The surface that the binder covers on its target, an NTP pyrophosphohydrolase MazG-like domain-containing protein, is made of helices and an intervening loop. The helices present many acidic side chains alongside a hydrophobic patch, while the loop offers a leucine, a tryptophan and exposed backbone. The binder is a helical miniprotein of 68 residues. All structures and effects reported here come from computational prediction, not measurement.

The target sequence is: MYEKEKELFAEMMDIIAKLRGPEGCLWDRKQTLESLAPNIIEEAKEVSDAVEAKDMDNLCEELGDLLMVILMKIEIAKEKDLFTYSDVLDGAIEKFTRRHPHVFGDVKVNTSEEALSIWKKVKQEEKEENNKNINSLD

The starting binder sequence is: SLRRYTRREMRRLLRRFFRFFEKQFRRYSPDIGDEFEEAAEDFFANNDNSFESFSRFMNDFLEEYLEQ

Here is the predicted structure of the unmutated complex.
Amino acid sequence: MYEKEKELFAEMMDIIAKLRGPEGCLWDRKQTLESLAPNIIEEAKEVSDAVEAKDMDNLCEELGDLLMVILMKIEIAKEKDLFTYSDVLDGAIEKFTRRHPHVFGDVKVNTSEEALSIWKKVKQEEKEENNKNINSLD
Amino acid sequence: SLRRYTRREMRRLLRRFFRFFEKQFRRYSPDIGDEFEEAAEDFFANNDNSFESFSRFMNDFLEEYLEQ
Repeated sequence: MYEKEKELFAEMMDIIAKLRGPEGCLWDRKQTLESLAPNIIEEAKEVSDAVEAKDMDNLCEELGDLLMVILMKIEIAKEKDLFTYSDVLDGAIEKFTRRHPHVFGDVKVNTSEEALSIWKKVKQEEKEENNKNINSLD
Repeated sequence: SLRRYTRREMRRLLRRFFRFFEKQFRRYSPDIGDEFEEAAEDFFANNDNSFESFSRFMNDFLEEYLEQ
């Protein structure tokens, strides 16, 4: 499932690497994590505006633009040996799986209200565990 | 590495890049956005629409309008 999409994601990452490479675009090569911060905020706003306008063609384009900026930030982090595409994706998958034990774990629910309640509960427990760890270190 | 693009596929990809970059330059300066839009139309009319010609165009434009 998603075999074509897997290939397209790999292609997007290869395009970004080529844009930042020696034969690529100077603009892309000069970008830093800090310089791209305004771009990601503006693209997220364009996505929101397209939804509000019910402009589905523009929404498709703006989602692509936002994705490209996100991938470029990850590529820069990879170049700096900070983290990789796998670190970002594995972290997101782990978090979402943990927060949905009624789908991916042993918790059984019968209604969407119960599922939301569990999500809130798991999220609150994560906050409390993080606070305990911070306090115990001091 | 990139897969091989047909001429039509590459032209479509480059038009998508030009729309994205025009937006970025226009946010930086509306005047530079206008210059980029005009130069982009000239690129599509007068170039082979390869990634190499696009890269040269972008680097030339940046050198002229967005200093070191």

In the starting complex, the binder's N-terminal loop lies along target Glu11, Asp14, Ile15 and Lys18. Its first helix turns hydrophobic residues toward target Ile15, Leu19, Trp27 and Val69, and basic residues toward Glu43, Glu46, Glu61, Glu62 and Asp65. Its third helix covers the target loop from Glu23 to Trp27. Each trial is made from, and compared with, the best design so far, called the parent. All mutations are in the binder.

The first trial changes the binder by Arg19→Lys, and what follows is a predicted impairment of binding. In the parent, Arg19 reaches from the first helix to form a salt bridge with target Glu61. Lysine keeps the charge but is shorter and offers fewer hydrogen bonds, which may matter here. The variant cannot be placed reliably on the target, however, so its contacts are unknown. The starting design remains the parent.

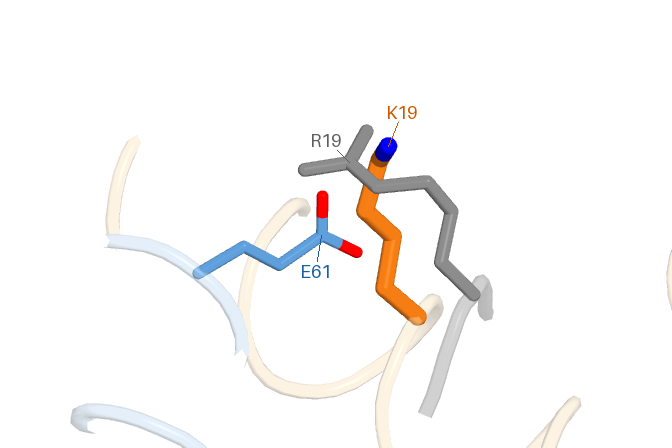
Arg19→Lys is shown beside target Glu61, with the old side chain in gray, the new one in orange and the target in blue. In every panel, a dashed line is a polar contact in that particular model; the description keeps to bonds found in a majority of the models.

Swapping in Phe21→Tyr + Ser55→Ile leaves the design a much stronger predicted binder. On the first helix, Tyr21 rests against target Trp27 and Asp28 as phenylalanine does, and adds a hydrogen bond to Asp28, a natural partner for its hydroxyl. On the third helix, Ile55 trades serine's hydrogen bonds to the backbone of target Glu23 and Gly24 for packing against Gly24. Binder Phe25 and Tyr28 also come into contact with target Trp27. A closer fit around the target loop plausibly explains the gain, although neither mutation can be credited alone. This variant becomes the parent.

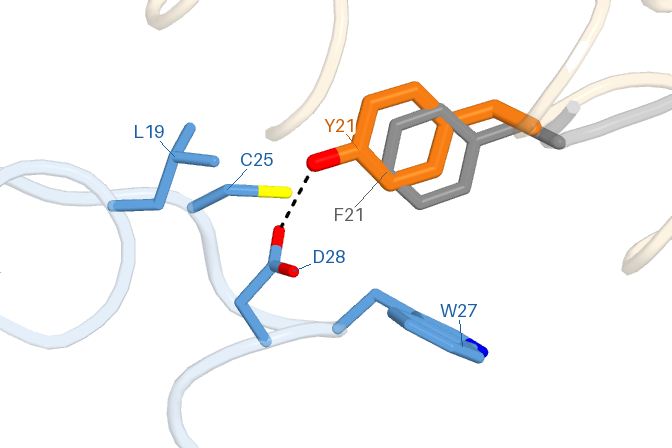
Phe21→Tyr is shown with target Leu19, Cys25, Trp27 and Asp28.

The computed effect of Met10→Ala + Tyr21→His on binding is detrimental. Position 10, in the first helix, has no lasting contact with the target as either residue. His21 preserves both the packing on target Trp27 and Asp28 and the hydrogen bond to Asp28. The losses lie elsewhere, as binder Leu2 leaves target Asp14 and binder Arg3 leaves target Glu11. Contacts at the mutated sites thus do not explain the result, and the parent is kept.

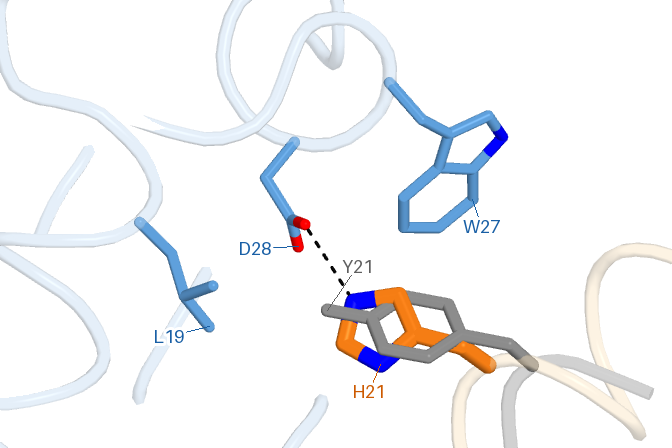
Tyr21→His is shown with target Leu19, Trp27 and Asp28.

In this binder, Arg16→Ser + Tyr21→His reduces predicted binding. Arg16, on the first helix, forms a salt bridge with target Asp65 and a hydrogen bond to the backbone of Glu61, and the short serine makes neither. His21 again keeps the contacts of tyrosine. Binder Leu13 gains packing on target Ile15, while binder Glu63 loses it on target Leu26. Histidine's presence in two weaker variants suggests that its smaller, more polar ring is a poor substitute, but neither trial isolates it. The pair is set aside.

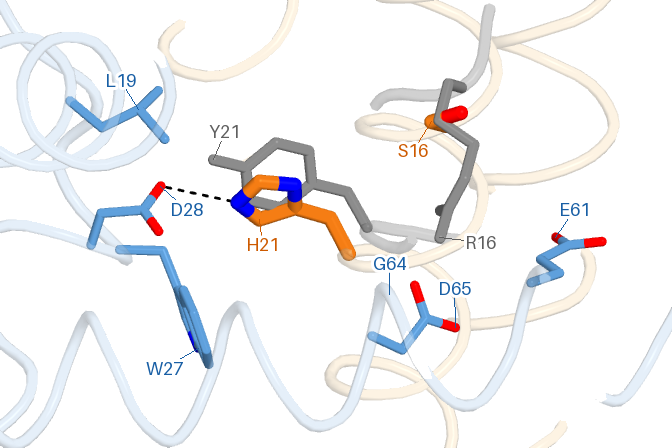
Arg16→Ser + Tyr21→His is shown with target Trp27, Asp28, Glu61 and Asp65.

The variant Arg27→Tyr + Ile55→Ser is predicted to destabilize binding severely. In the parent, Arg27 of the first helix lies against target Glu42 and pairs with Glu43 and Glu46, while binder Ile55 covers target Gly24. No dependable arrangement emerges for the variant. Tyrosine cannot form salt bridges, and serine removes the hydrophobic bulk at position 55, so either change could be responsible. Neither is carried forward.

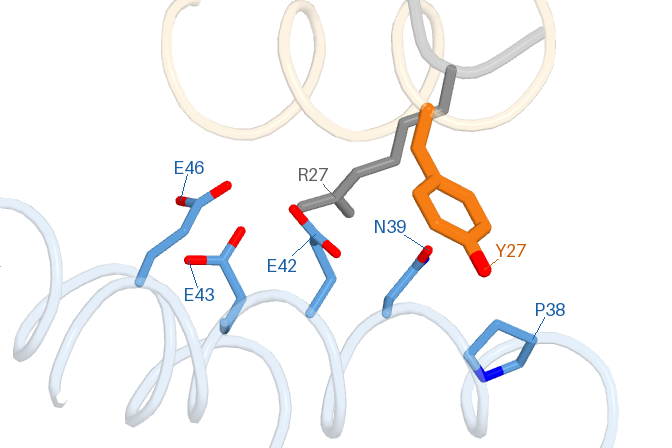
Arg27→Tyr is shown with target Pro38, Asn39, Glu42, Glu43 and Glu46.

With Lys23→Tyr + Met58→Leu, the modelled hold on the target loosens sharply. Lys23 projects from the first helix into a cluster of target carboxylates, forming salt bridges with Glu43, Glu46, Glu62 and Asp65. Tyrosine lies against target Glu42 and Glu43 and hydrogen bonds to Glu42, but supplies no countercharge. Binder Arg16 also loses its links to target Glu61 and Asp65. Since Leu58, on the third helix, meets target Cys25 as methionine does, the lost charge is the likelier cause. The parent stands.

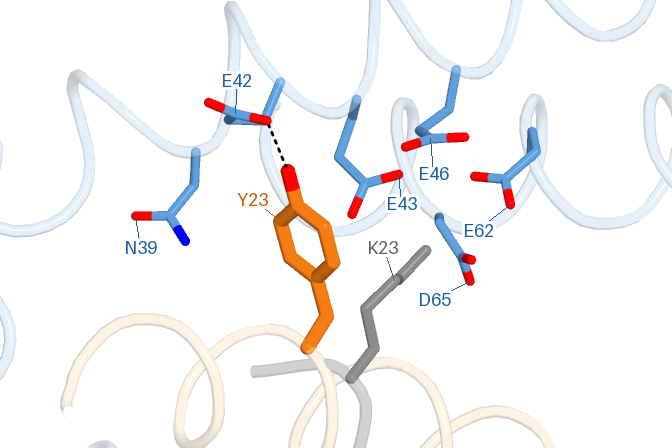
Lys23→Tyr is shown with target Glu42, Glu43, Glu46, Glu62 and Asp65.

The binder is next changed by Phe17→Leu, and what follows is a predicted enhancement of binding. In the parent, Phe17 of the first helix packs against target Ile15 and Met68, whereas leucine only grazes Met68. Binder Leu13 now meets target Ile15, and binder Ser1 loses its backbone hydrogen bond to target Asp14. The smaller side chain may let the helix settle more comfortably, though the contacts alone do not account for the gain. This variant becomes the parent.

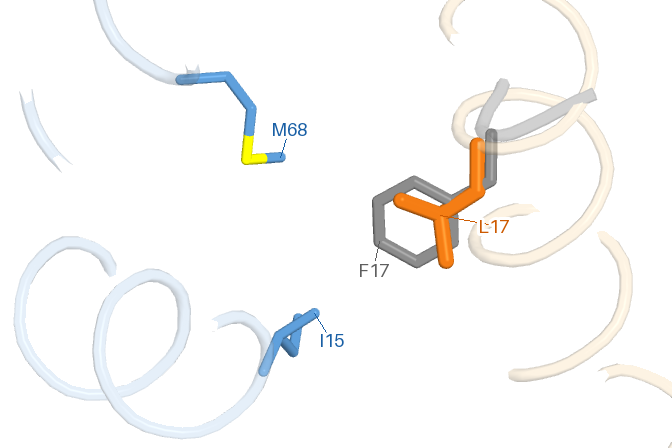
Phe17→Leu is shown with target Ile15 and Met68.

Swapping in Arg3→Lys + Phe51→His leaves a far weaker predicted binder. In the N-terminal loop, Lys3 reproduces arginine's packing and salt bridge with target Glu11. On the third helix, Phe51 covers target Lys18 and Leu19, but histidine retains only Lys18. A polar ring is probably ill suited to this hydrophobic spot, although a contribution from position 3 cannot be excluded. Both mutations are dropped.

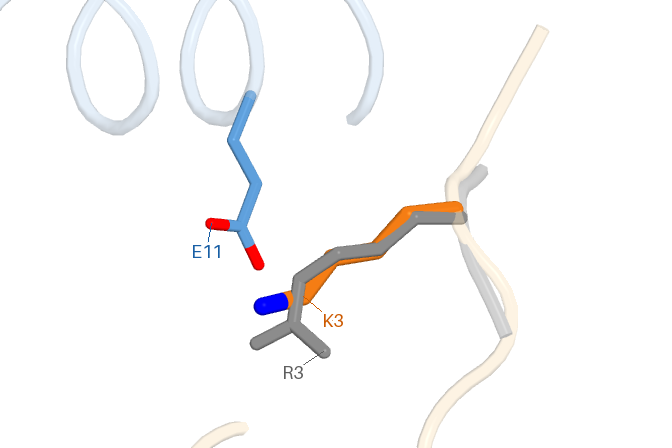
Arg3→Lys is shown with target Glu11.

The effect of Leu2→Arg + Tyr28→Leu on predicted binding is unfavorable. Leu2, in the N-terminal loop, nestles among target Asp14, Ile15 and Lys18, while arginine makes only glancing contact with Asp14. Tyr28, on the first helix, packs against and hydrogen bonds to target Trp27, and leucine there finds no steady partner. Each site gives up contact, so both may share in the decline. The parent is retained.

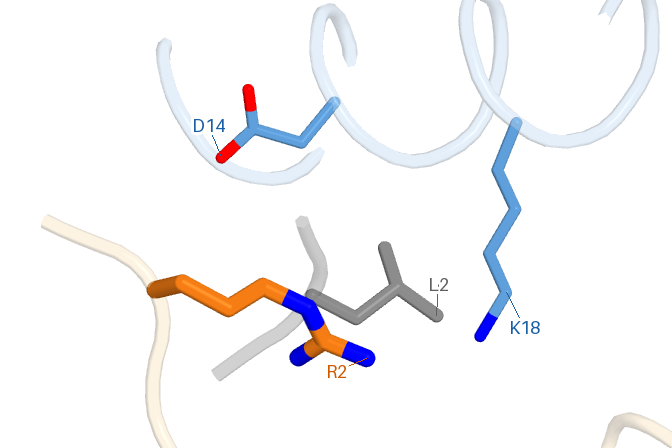
Leu2→Arg is shown with target Asp14 and Lys18, the old binder being superimposed on the new pose.

In this binder, Ile55→Leu does not appreciably alter predicted binding. Both isomers reach from the third helix to lie against target Gly24 and Cys25. This stretch of loop appears to accept an aliphatic side chain of that size wherever it branches. The parent keeps Ile55.

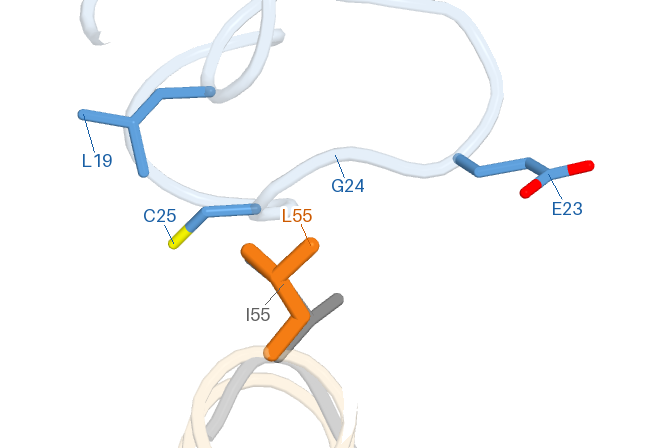
Ile55→Leu is shown with target Leu19, Glu23, Gly24 and Cys25.

The variant Arg19→Tyr + Glu63→Val is computed to be destabilizing for binding. Tyr19 gives up the salt bridge to target Glu61 and gains no persistent contact in return. On the third helix, Glu63 rests against target Leu26, which the shorter valine scarcely reaches. The result agrees with a preference for arginine at position 19, though the lost packing may also count. Neither mutation is kept.

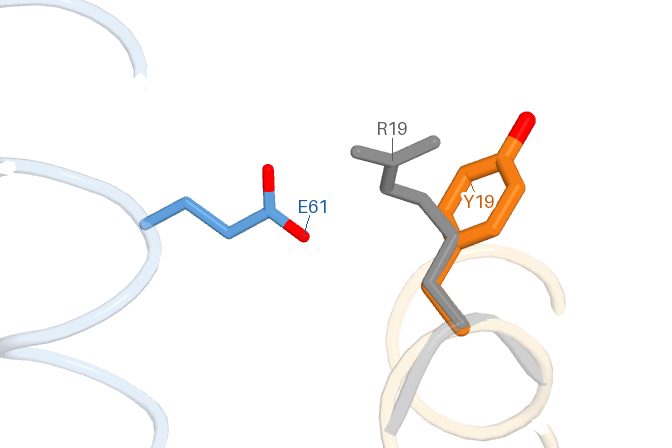
Arg19→Tyr is shown with target Glu61.

With Phe20→Leu, the predicted grip on the target loosens greatly. Phe20 extends from the middle of the first helix onto target Asp65, Met68 and Val69, whereas leucine contacts Val69 and Met72. Its neighbors rearrange, and despite some new contacts, binder Gln24 and Arg27 lose their polar bonds to target Glu43, and binder Tyr28 its hydrogen bond to target Trp27. The aromatic ring therefore seems both to fill the hydrophobic patch and to position the helix for the surrounding interactions. Phe20 stays.

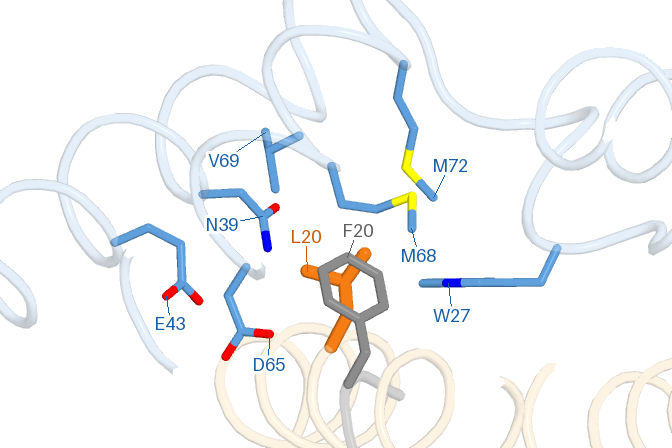
Phe20→Leu is shown with target Trp27, Glu43, Asp65, Met68, Val69 and Met72.

When the binder is changed by Lys23→Arg + Arg27→Lys, what follows is a large predicted impairment. Arg23 keeps salt bridges to target Glu46, Glu62 and Asp65 but exchanges Glu43 for Glu61. Lys27 keeps target Glu42 and Glu43 but loses Glu46. Binder Arg16 also disengages from target Glu61 and Asp65. Because net charge is unchanged, the acidic cluster appears sensitive to the reach and shape of each basic side chain. The parent is unchanged.

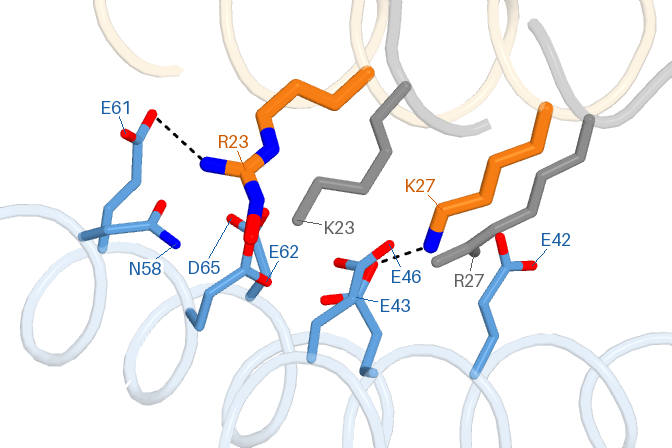
Lys23→Arg + Arg27→Lys is shown with target Glu42, Glu43, Glu46, Glu61, Glu62 and Asp65.

Swapping in Tyr5→Lys + Arg19→Lys is expected to leave a weaker binder. In the N-terminal loop, Lys5 replaces tyrosine's packing and hydrogen bond on target Glu11 with a salt bridge. Binder Arg3 loses that same glutamate, perhaps through competition, and binder Leu2 slips off target Asp14. Lys19 retains the salt bridge to target Glu61, yet this mutation is unfavorable alone in the first trial and may contribute here too. The pair is not adopted.

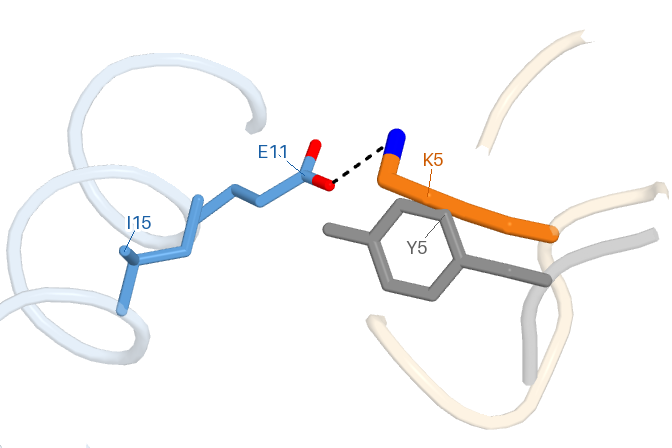
Tyr5→Lys is shown with target Glu11 and Ile15.

The modelled effect of Gly33→Ala + Asp48→Pro on binding is essentially neutral. Position 33, in the second helix, and position 48, in a loop, make no sustained contact with the target before or after. Binder Phe51 gains packing on target Ile15 and binder Glu52 a salt bridge to target Lys18, while binder Tyr28 releases target Trp27. These shifts may offset one another, and the parent is kept.

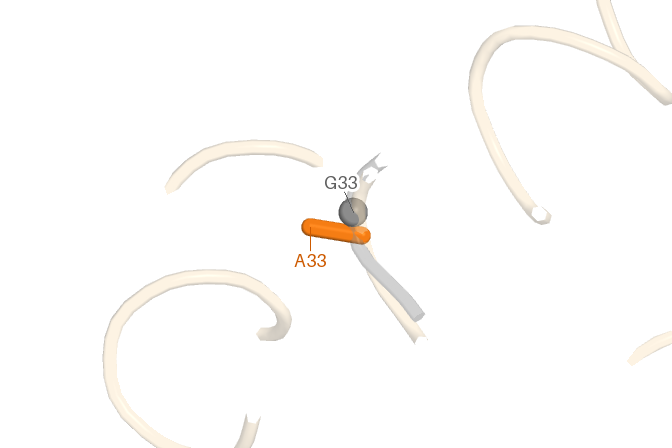
Gly33→Ala is shown, with no target residue near enough to be drawn.

In this binder, Arg16→Ala + Leu62→Tyr boosts predicted binding. Ala16 gives up arginine's bonds to target Glu61 and Asp65. On the third helix, Tyr62 keeps leucine's packing on target Leu26 and Trp27 and extends it to Lys30. Binder Tyr28 loses packing on target Trp27, as does binder Ile55 on target Cys25. The broader ring plausibly outweighs these losses, although the mutations are not tested separately and alanine may itself help. Both are retained.

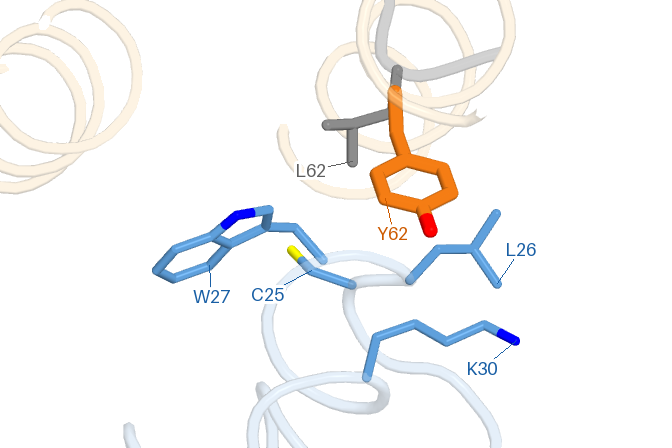
Leu62→Tyr is shown with target Cys25, Leu26, Trp27 and Lys30.

This last variant is the best of the series. It carries Arg16→Ala + Phe17→Leu + Phe21→Tyr + Ser55→Ile + Leu62→Tyr, ranks far above the start in predicted binding, and has a confidently modelled interface.

Its sequence is: SLRRYTRREMRRLLRALFRFYEKQFRRYSPDIGDEFEEAAEDFFANNDNSFESFIRFMNDFYEEYLEQ

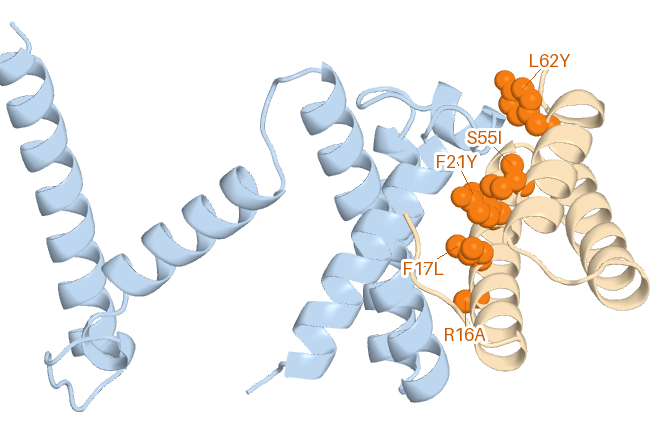
The whole final complex is shown with the target in pale blue, the binder in pale orange and the side chains that differ from the start as orange spheres.

Against this target, the predictions favor a first helix that combines an aromatic anchor with well-placed positive charge. Binder Phe20 occupies the patch at target Met68 and Val69, while nearby position 17 does better with leucine than phenylalanine. Binder Arg19, Lys23 and Arg27 meet the acidic cluster, and every variant that alters them fares worse, even with charge conserved. Arg16, by contrast, can be spared, at least alongside Tyr62.

Around the target loop, the favored designs carry tyrosines at binder positions 21, 28 and 62 and isoleucine or leucine at 55. Along the target helix from Glu11 to Leu19, they keep hydrophobic Leu2 and Phe51 on the binder, with Arg3 and Tyr5 serving the glutamate. Most of these preferences rest on paired mutations and are less certain than those at positions 17, 19 and 20. The predictions argue against trading the ring at position 20 for leucine, neutralizing or interchanging the basic residues at 19, 23 and 27, and placing polar side chains where the binder covers the target's hydrophobic surface.